A proline sits beside a cysteine in a loop of this bacterial ferredoxin, offering its nonpolar ring to an antibody Fv. Next to it runs a helix rich in charged side chains. Every structure and outcome here is computed, not measured: changes in binding reflect how a structure prediction model rates each variant's interface.

Target: MKKVKIILDRTTCINCGSCIPEAEEFFMEDDNKQVHLVKKTTHTEDQEILEIEVDDKTCKALLSAKDICPVAAIQILEIN

Starting Fv: VH: QVQLLESGAELARPGASVKLSCKASGYTFTRYLMQWVRQRPGQGLEWIGAIFPKDSITRYSQKFKGKATLTADTSSSTASMQLSSLASEDSAVYYCARSYRGLDYWGQGTSVTVSS VL: DIQMTQSPSSLSASLGGKVTITCKANQDIYNQIAWYQHKPGKGPRLLIYYNDDLGSGISSRFSGSGSGRDYSFSISNLEPEDAATYYCLQTPEQTLTFGGGTKLEIK

Here is the predicted structure of the unmutated complex.
């Protein structure tokens, strides 16, 4: 199990939805076609943040969602 | 099955432009970023930029802004890079690579030679 | 921008031996590093991604480790085909940065 901090930068995000298929449990599209973190511990106008413990498979899914983002709006930070 | 086939070698004069192509097959072209990388003679690998073919969003290394222009044609599954205002330092081998959990598939490389 | 310092720039080793190559970043990269093999006349080949995951079809003779800013790549039981130049690549930022490369010769 790894503790990770997931950051979605809402000011950078273009709402393309590419991240959703890679990590469907974490990213969703709202009724206005805007992309959000599903579960979040902190929310501002600029950022959505989730700190969570995940297994290796889930961590790889999150990294894939980060890598596929065309504008690099997603960060995945391992927390100690 | 994933294959990236790059266009043939280019010989150019200083100040000219060339357009390199990278034809993708074996995967959904619009789903993944395409990266461009070069290697000058005797040098290491350098990242040039990336394109998201679905909507042509691009990112460039600061060094290559104004030098490289990335485009994609989704109907032919082809990514392209135009190099403008060529100089001798632009002589290199240029690669395209798909991005999914690393740069997992690479083209064979296109040699560009700029001679005065 | 992230800077990657790869060392050594070249090395020689014997068949059946083991080598280790290092990359040091100027900031934390959270295990978001990959390692590539490059032979003249061919495109680079992905060996390791996300620090320690083997690429598709890659021998377990290749391995990666490290954390924070300091990362290592090793090849065990060296074979003649391992003669190549090896590169690290970091991906946690919007830009991609390669290490300077390590040329491996097999005696």
């Amino acid at each position: 199990m790894k503790k990770v901090k997931i950051i979605l930068d809402r000011t950078t995000c273009i709402n393309c939805g590419s991240c959703i298929p890679e990590a469907e449990e974490f990213f969703m599209e709202d009724d206005n076609k805007q992309v959000h973190l599903v579960k979040k511990t902190t929310h501002t106008e600029d950022q959505e943040i989730l700190e969570i413990e995940v297994d290796d498979k889930t961590c790889k899914a999150l990294l894939s969602a980060k890598d596929i983002c065309p504008v690099a709006a997603i960060q995945i930070l391992e927390i100690n | 099955q994933v294959q990236l086939l790059e266009s043939g070698a280019e010989l150019a004069r200083p100040g000219a432009s060339v357009k390199l192509s990278c034809k993708a097959s074996g995967y959904t072209f619009t789903r993944y970023l395409m990266q461009w990388v070069r290697q000058r003679p005797g040098q290491g690998l350098e990242w040039i930029g990336a394109i998201f073919p679905k909507d042509s969003i691009t990112r460039y290394s600061q060094k290559f802004k104004g030098k490289a222009t990335l485009t994609a044609d989704t109907s032919s599954s082809t990514a392209s890079m135009q190099l403008s205002s060529l100089a001798s330092e632009d002589s290199a081998v240029y690669y395209c690579a798909r991005s999914y959990r690393g740069l997992d598939y690479w083209g064979q490389g296109t040699s560009v030679t700029v001679s005065s | 921008d992230i800077q990657m310092t790869q060392s050594p720039s070249s090395l020689s080793a014997s068949l059946g031996g083991k080598v280790t190559i290092t990359c040091k970043a100027n900031q934390d990269i959270y295990n978001q590093i990959a390692w590539y093999q490059h032979k003249p006349g061919k495109g680079p080949r992905l060996l390791i991604y996300y620090n320690d995951d083997l690429g598709s079809g890659i021998s377990s003779r290749f391995s990666g480790s490290g954390s924070g800013r300091d990362y290592s790549f090793s090849i065990s039981n060296l074979e003649p085909e391992d003669a190549a130049t090896y590169y690290c690549l970091q991906t946690p930022e919007q830009t991609l940065t390669f290490g300077g490369g390590t040329k491996l010769e097999i005696k």

H: and L: mark the antibody's heavy and light chains, and target residues have no prefix. Numbering is sequential along each chain. Each step modifies the working design, the best so far, and is compared with it.

## Step 1: Heavy CDR2

What does H:Lys54Phe/H:Ile57Val do? H:Lys54 has no steady target contact, while H:Ile57 packs against Val71.

Prediction: The modelled interaction gets much weaker. No reliable pose emerges, so contacts cannot explain the loss.

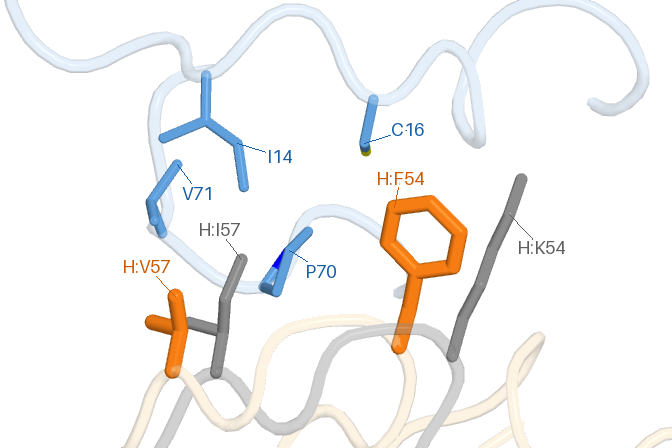
H:Lys54Phe/H:Ile57Val near Ile14, Cys16, Pro70 and Val71, with old side chains gray, new ones orange and target residues blue. Here and below, any dashes link polar atoms that lie close in one sampled model; a bond that most other predictions lack is treated as absent in the text.

## Step 2: Two tyrosines and a glycine

How does H:Tyr100Ser/H:Gly102Phe/L:Tyr30Ala fare? In heavy CDR3, H:Tyr100 packs against and hydrogen-bonds to Glu22, and H:Gly102 grazes Asp67. L:Tyr30, in light CDR1, rests on Leu77.

Prediction: A much weaker modelled interaction results. H:Ser100 and H:Phe102 only brush Asp67, L:Ala30 loses contact, and H:Arg31 loses its salt bridge to Glu22. The small side chains probably cannot span the gaps the tyrosines filled.

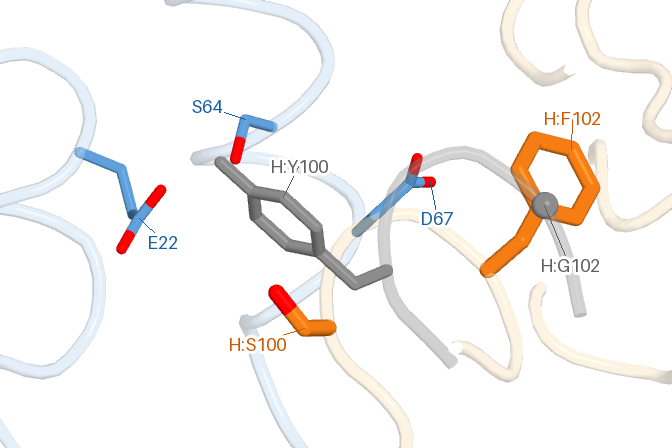
H:Tyr100Ser/H:Gly102Phe with Glu22, Ser64 and Asp67.

## Step 3: Heavy CDR1 and CDR3

What follows from H:Leu33Phe/H:Arg101Pro? H:Leu33 lies against Pro70, and H:Arg101 hydrogen-bonds to Ser64 in the helix.

Prediction: The modelled interaction weakens sharply, and the placement is uncertain. Proline lacks arginine's hydrogen-bond donors and may distort CDR3, but neither replacement is tested alone.

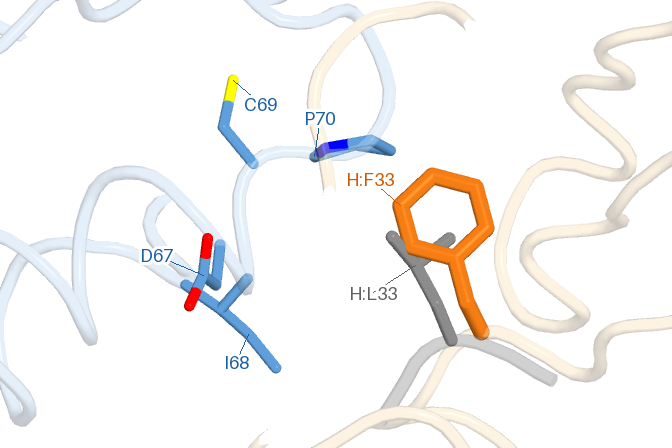
H:Leu33Phe beside Asp67, Ile68, Cys69 and Pro70.

## Step 4: Both CDR2 loops

What about H:Arg59Phe/L:Tyr50Glu? H:Arg59 hydrogen-bonds to the Pro70 backbone. L:Tyr50 covers Lys60, Leu63 and Asp67, and hydrogen-bonds to the last.

Prediction: The modelled interaction is far weaker, with no dependable pose. Plausibly, glutamate is repelled by Asp67, while phenylalanine cannot supply the bond to Pro70.

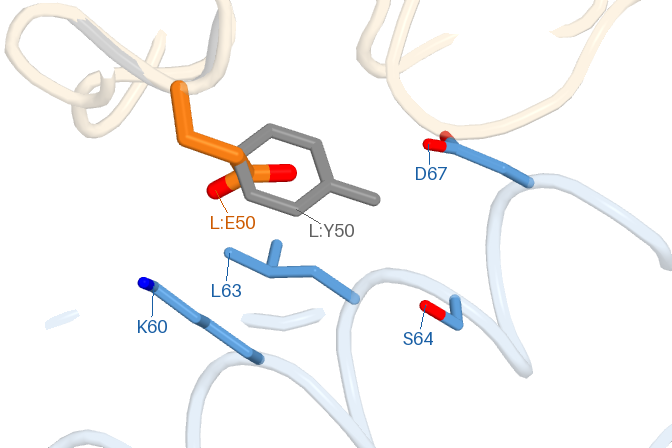
L:Tyr50Glu laid onto the earlier pose, with Lys60, Leu63, Ser64 and Asp67.

## Step 5: Light CDR2 and CDR3

Where does L:Tyr50Phe/L:Pro92Tyr lead? L:Tyr50 lies along the helix, bonded to Asp67, and L:Pro92 just reaches Lys66.

Prediction: The modelled interaction gets stronger, and this becomes the working design. L:Phe50 gives up the hydrogen bond but packs against Lys60, Leu63, Ser64 and Asp67. L:Tyr92 bonds to Lys66 through its backbone, hydrogen-bonds to Gln75 and rests on Leu77. L:Asp52 also gains a salt bridge to Lys60. The added contacts may account for the gain, though the replacements cannot be separated.

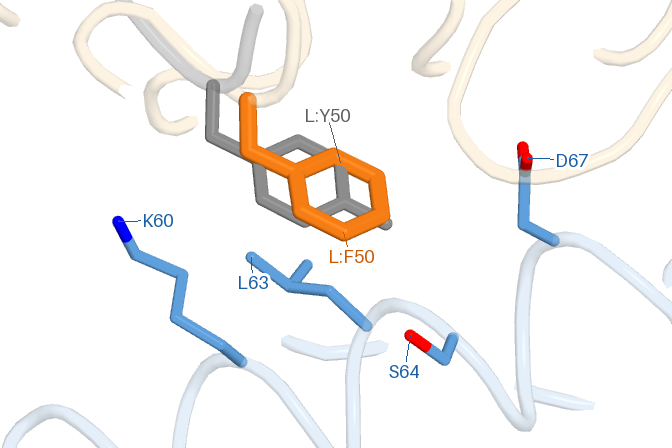
L:Tyr50Phe against Lys60, Leu63, Ser64 and Asp67.

## Step 6: Neighbours in heavy CDR3

What happens with H:Tyr100Ile/H:Arg101Ala? H:Tyr100 bonds to Glu22 and packs against it and Ile68. H:Arg101 bonds to Ser64 and, through its backbone, to Asp67.

Prediction: The pair weakens the modelled interaction. The Ile68 packing and the backbone bond survive, but the bonds to Glu22 and Ser64 go, a likely cost of nonpolar side chains here.

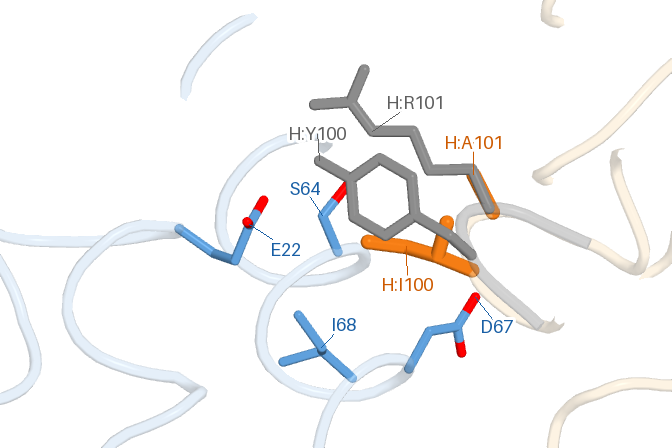
H:Tyr100Ile/H:Arg101Ala with Glu22, Ser64, Asp67 and Ile68.

## Step 7: Three aromatic positions

How does the interface respond to H:Phe52Gln/L:Tyr30Phe/L:Phe50Leu? H:Phe52 sits on Pro70, L:Tyr30 on Leu77, and L:Phe50 along the helix.

Prediction: The modelled interaction becomes much weaker. H:Gln52 keeps Pro70 and adds a bond to Ser18, and L:Phe30 keeps Leu77. However, L:Leu50 packs only against Leu63, and H:Tyr100 loses its bond to Glu22. Leucine may cover the helix less well than a flat ring.

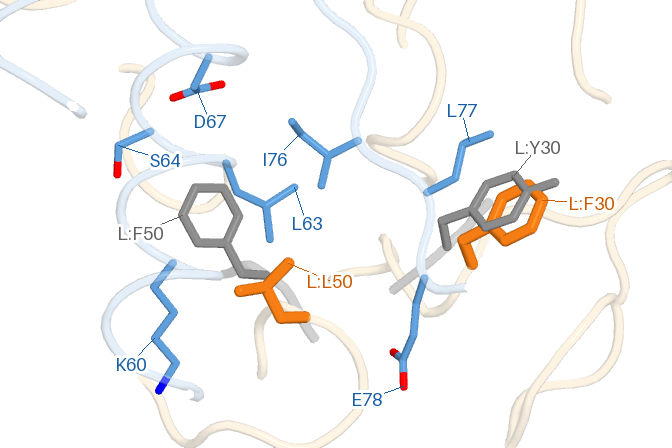
L:Phe50Leu/L:Tyr30Phe with Lys60, Leu63, Ser64, Asp67 and Leu77.

## Step 8: Around the helix

What comes of H:Arg101Thr/L:Phe50Asp/L:Gln94Trp? H:Arg101 bonds to Ser64 and Asp67, L:Phe50 covers the same helix, and L:Gln94 in light CDR3 meets Ala72.

Prediction: The modelled interaction weakens greatly. L:Trp94 still meets Ala72, but H:Thr101 only skims its former partners. L:Asp50 packs against Leu63 alone and brings negative charge close to Asp67. Repulsion and lost coverage probably both contribute.

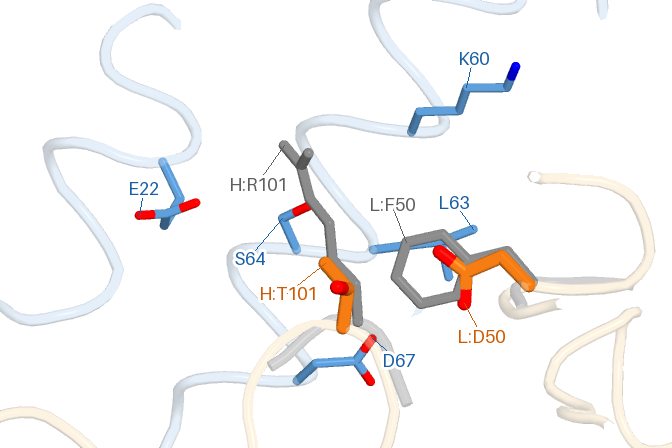
L:Phe50Asp/H:Arg101Thr with Glu22, Lys60, Leu63, Ser64 and Asp67.

## Step 9: Heavy CDR2 and light CDR1

What does H:Phe52Ala/L:Gln32Ile change? H:Phe52 packs against Pro70. L:Gln32 touches Leu63 and hydrogen-bonds to Lys66 and the Ile76 backbone.

Prediction: The modelled interaction gets far weaker. The pose shifts: H:Ala52 still meets Pro70, but H:Leu33 leaves it, and L:Ile32 lies against Lys60 and Leu63. Isoleucine cannot make glutamine's bonds, which may help hold the antibody in register.

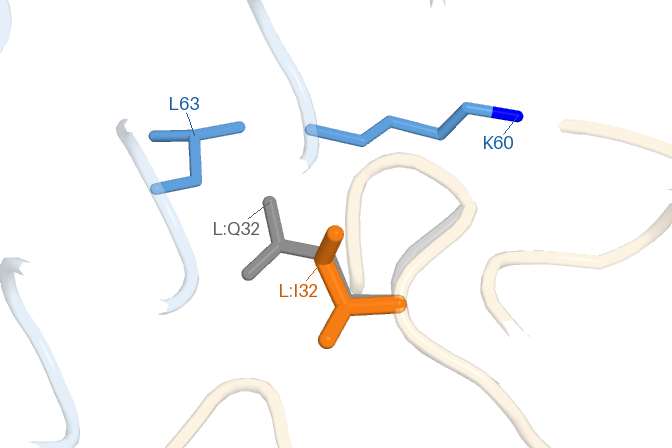
L:Gln32Ile near Lys60 and Leu63, with the old binder laid onto the new pose.

## Step 10: Polar replacements

How does H:Arg31Lys/H:Tyr100Gln/H:Arg101Ser compare? H:Arg31, in heavy CDR1, grazes Pro21, Glu22 and Ile68. H:Tyr100 engages Glu22 and Ile68, and H:Arg101 bonds to Ser64 and Asp67.

Prediction: The result is a much weaker modelled interaction. H:Lys31 gains a salt bridge to Glu22 and H:Ser101 keeps the Ser64 bond, but H:Gln100 makes only glancing contact and L:Tyr92 loses its bond to Gln75. Polarity alone seems a poor substitute for the larger side chains.

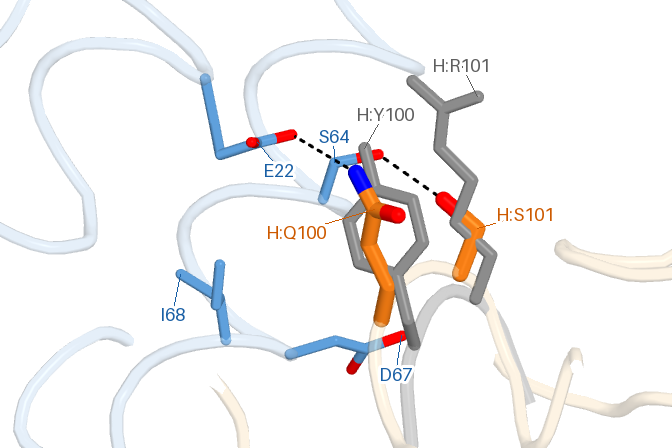
H:Tyr100Gln/H:Arg101Ser with Glu22, Ser64, Asp67 and Ile68.

## Step 11: Charged positions

What is the effect of H:Arg101Val/L:Asp53Arg? H:Arg101 bonds to Ser64 and Asp67, and L:Asp53 in light CDR2 forms a salt bridge with Lys60.

Prediction: The modelled interaction gets much weaker, and no trustworthy pose remains. Arginine would face Lys60 with like charge, and valine's side chain cannot bond to Ser64, so either could contribute.

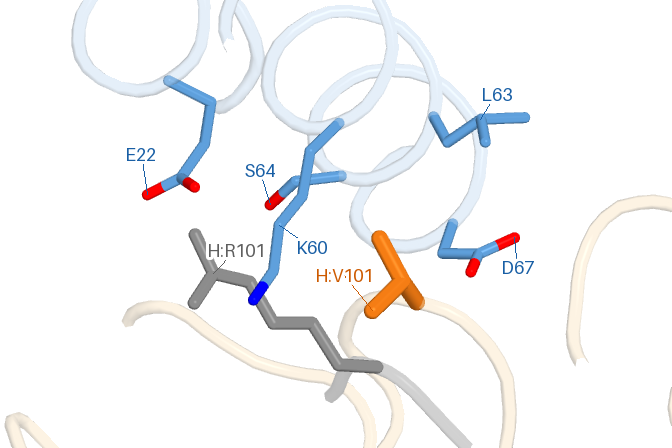
H:Arg101Val near Glu22, Lys60, Leu63, Ser64 and Asp67.

## Step 12: Light CDR1 and CDR2

What does L:Gln32Asn/L:Asp52Pro bring? L:Gln32 touches Leu63 and bonds to Lys66 and the Ile76 backbone, while L:Asp52 pairs with Lys60.

Prediction: The modelled interaction is weaker. The shorter L:Asn32 keeps both bonds but no longer packs against Leu63, and L:Pro52 has no steady contact. The lost packing and salt bridge are plausible causes.

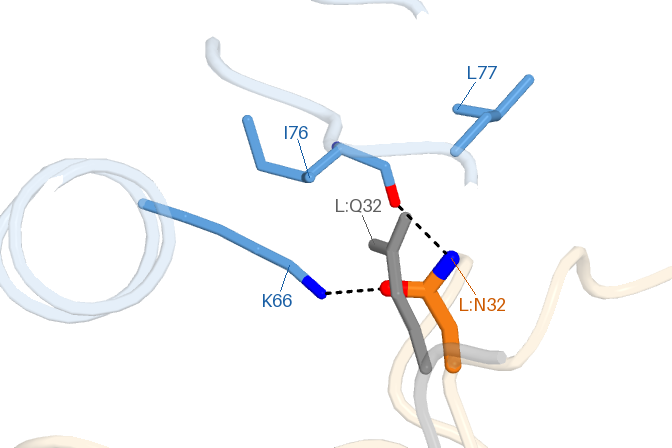
L:Gln32Asn with Lys66, Ile76 and Leu77, the old binder laid onto the new pose.

## Step 13: Loops and helix

What happens under H:Leu33Phe/H:Asp55Glu/L:Phe50Tyr? H:Leu33 rests on Pro70, H:Asp55 in heavy CDR2 grazes Ile14, and L:Phe50 lies along the helix.

Prediction: The modelled interaction strengthens, making this the working design. H:Phe33 stays on Pro70, and the longer H:Glu55 packs against Ile14. The restored L:Tyr50 hydrogen-bonds to Asp67 and the backbones of Leu63 and Ser64. Closer packing and the hydroxyl may both help. Since H:Phe33 is tolerated here, proline becomes the likelier cause of the loss in step 3.

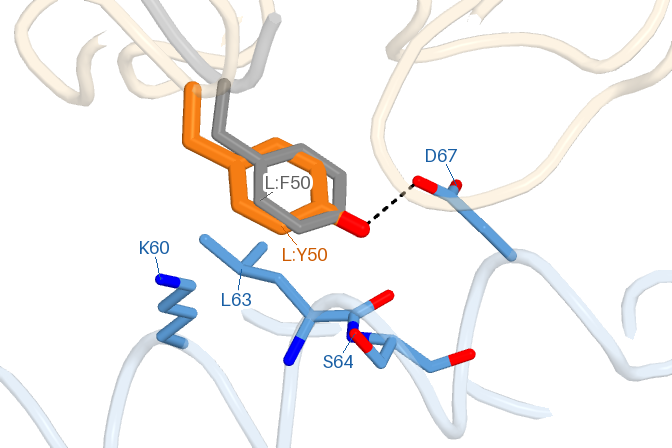
L:Phe50Tyr against Lys60, Leu63, Ser64 and Asp67.

## Step 14: Aliphatic replacements

How does H:Ile57Leu/L:Tyr30Val turn out? H:Ile57 now packs against Pro70, and L:Tyr30 against Leu77.

Prediction: A weaker modelled interaction follows. H:Leu57 keeps Pro70, but L:Val30 meets Glu78 instead of Leu77, and L:Gln32 loses its bond to Ile76. Valine may fit this strand less well than tyrosine.

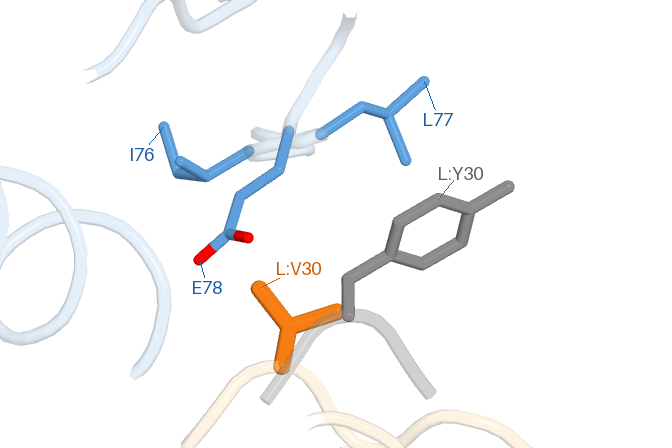
L:Tyr30Val beside Ile76, Leu77 and Glu78.

## Step 15: Heavy CDR2 and light CDR3

What results from H:Glu55Leu/L:Tyr92Ile? H:Glu55 packs against Ile14. L:Tyr92 contacts Gln75 and Leu77 and bonds to Lys66 through its backbone.

Prediction: The modelled interaction stays about the same, and the working design stands. H:Leu55 packs against Pro70, while L:Ile92 keeps only the backbone bond. Tyrosine's extra contacts may be dispensable, or the two replacements may offset each other.

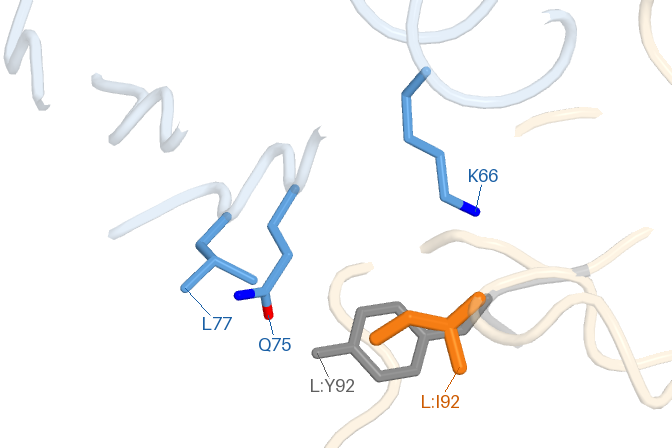
L:Tyr92Ile with Lys66, Gln75 and Leu77.

## What the target wants

The best design comes from step 13 and differs from the start by H:Leu33Phe/H:Asp55Glu/L:Pro92Tyr. Its modelled interaction is much stronger than the starting one, and its interface is predicted with confidence.

Final Fv: VH: QVQLLESGAELARPGASVKLSCKASGYTFTRYFMQWVRQRPGQGLEWIGAIFPKESITRYSQKFKGKATLTADTSSSTASMQLSSLASEDSAVYYCARSYRGLDYWGQGTSVTVSS VL: DIQMTQSPSSLSASLGGKVTITCKANQDIYNQIAWYQHKPGKGPRLLIYYNDDLGSGISSRFSGSGSGRDYSFSISNLEPEDAATYYCLQTYEQTLTFGGGTKLEIK

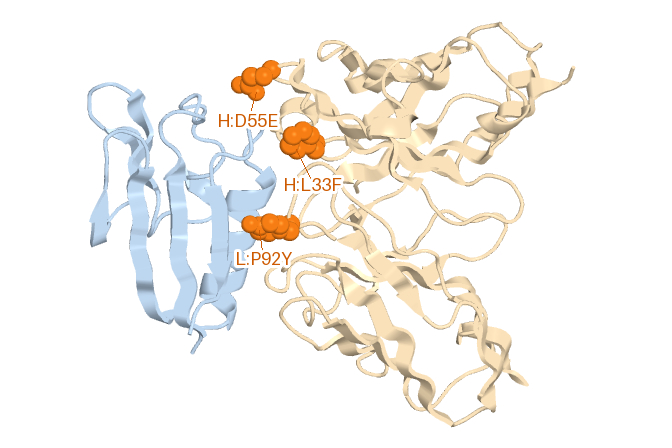
The final complex, target pale blue and binder pale orange, with side chains that differ from the start as orange spheres.

The predictions favor nonpolar packing around Pro70 from H:Phe33, H:Phe52 and H:Ile57, with H:Arg59 bonding to its backbone. On the helix they favor an aromatic ring at L:50, acidic residues near Lys60, and the long H:Arg101 reaching Ser64. They also favor H:Tyr100 at Glu22, L:Tyr30 at Leu77, and the amide of L:Gln32 between Lys66 and Ile76. H:55 and L:92 appear more permissive, with both tyrosine and isoleucine at L:92 bonding to Lys66 through the backbone.

Because replacements always come in groups, each preference is an inference. With that caution, the predictions argue against an acid or leucine at L:50, a positive charge at L:53, and smaller side chains at H:52, H:100, H:101, L:30 or L:32.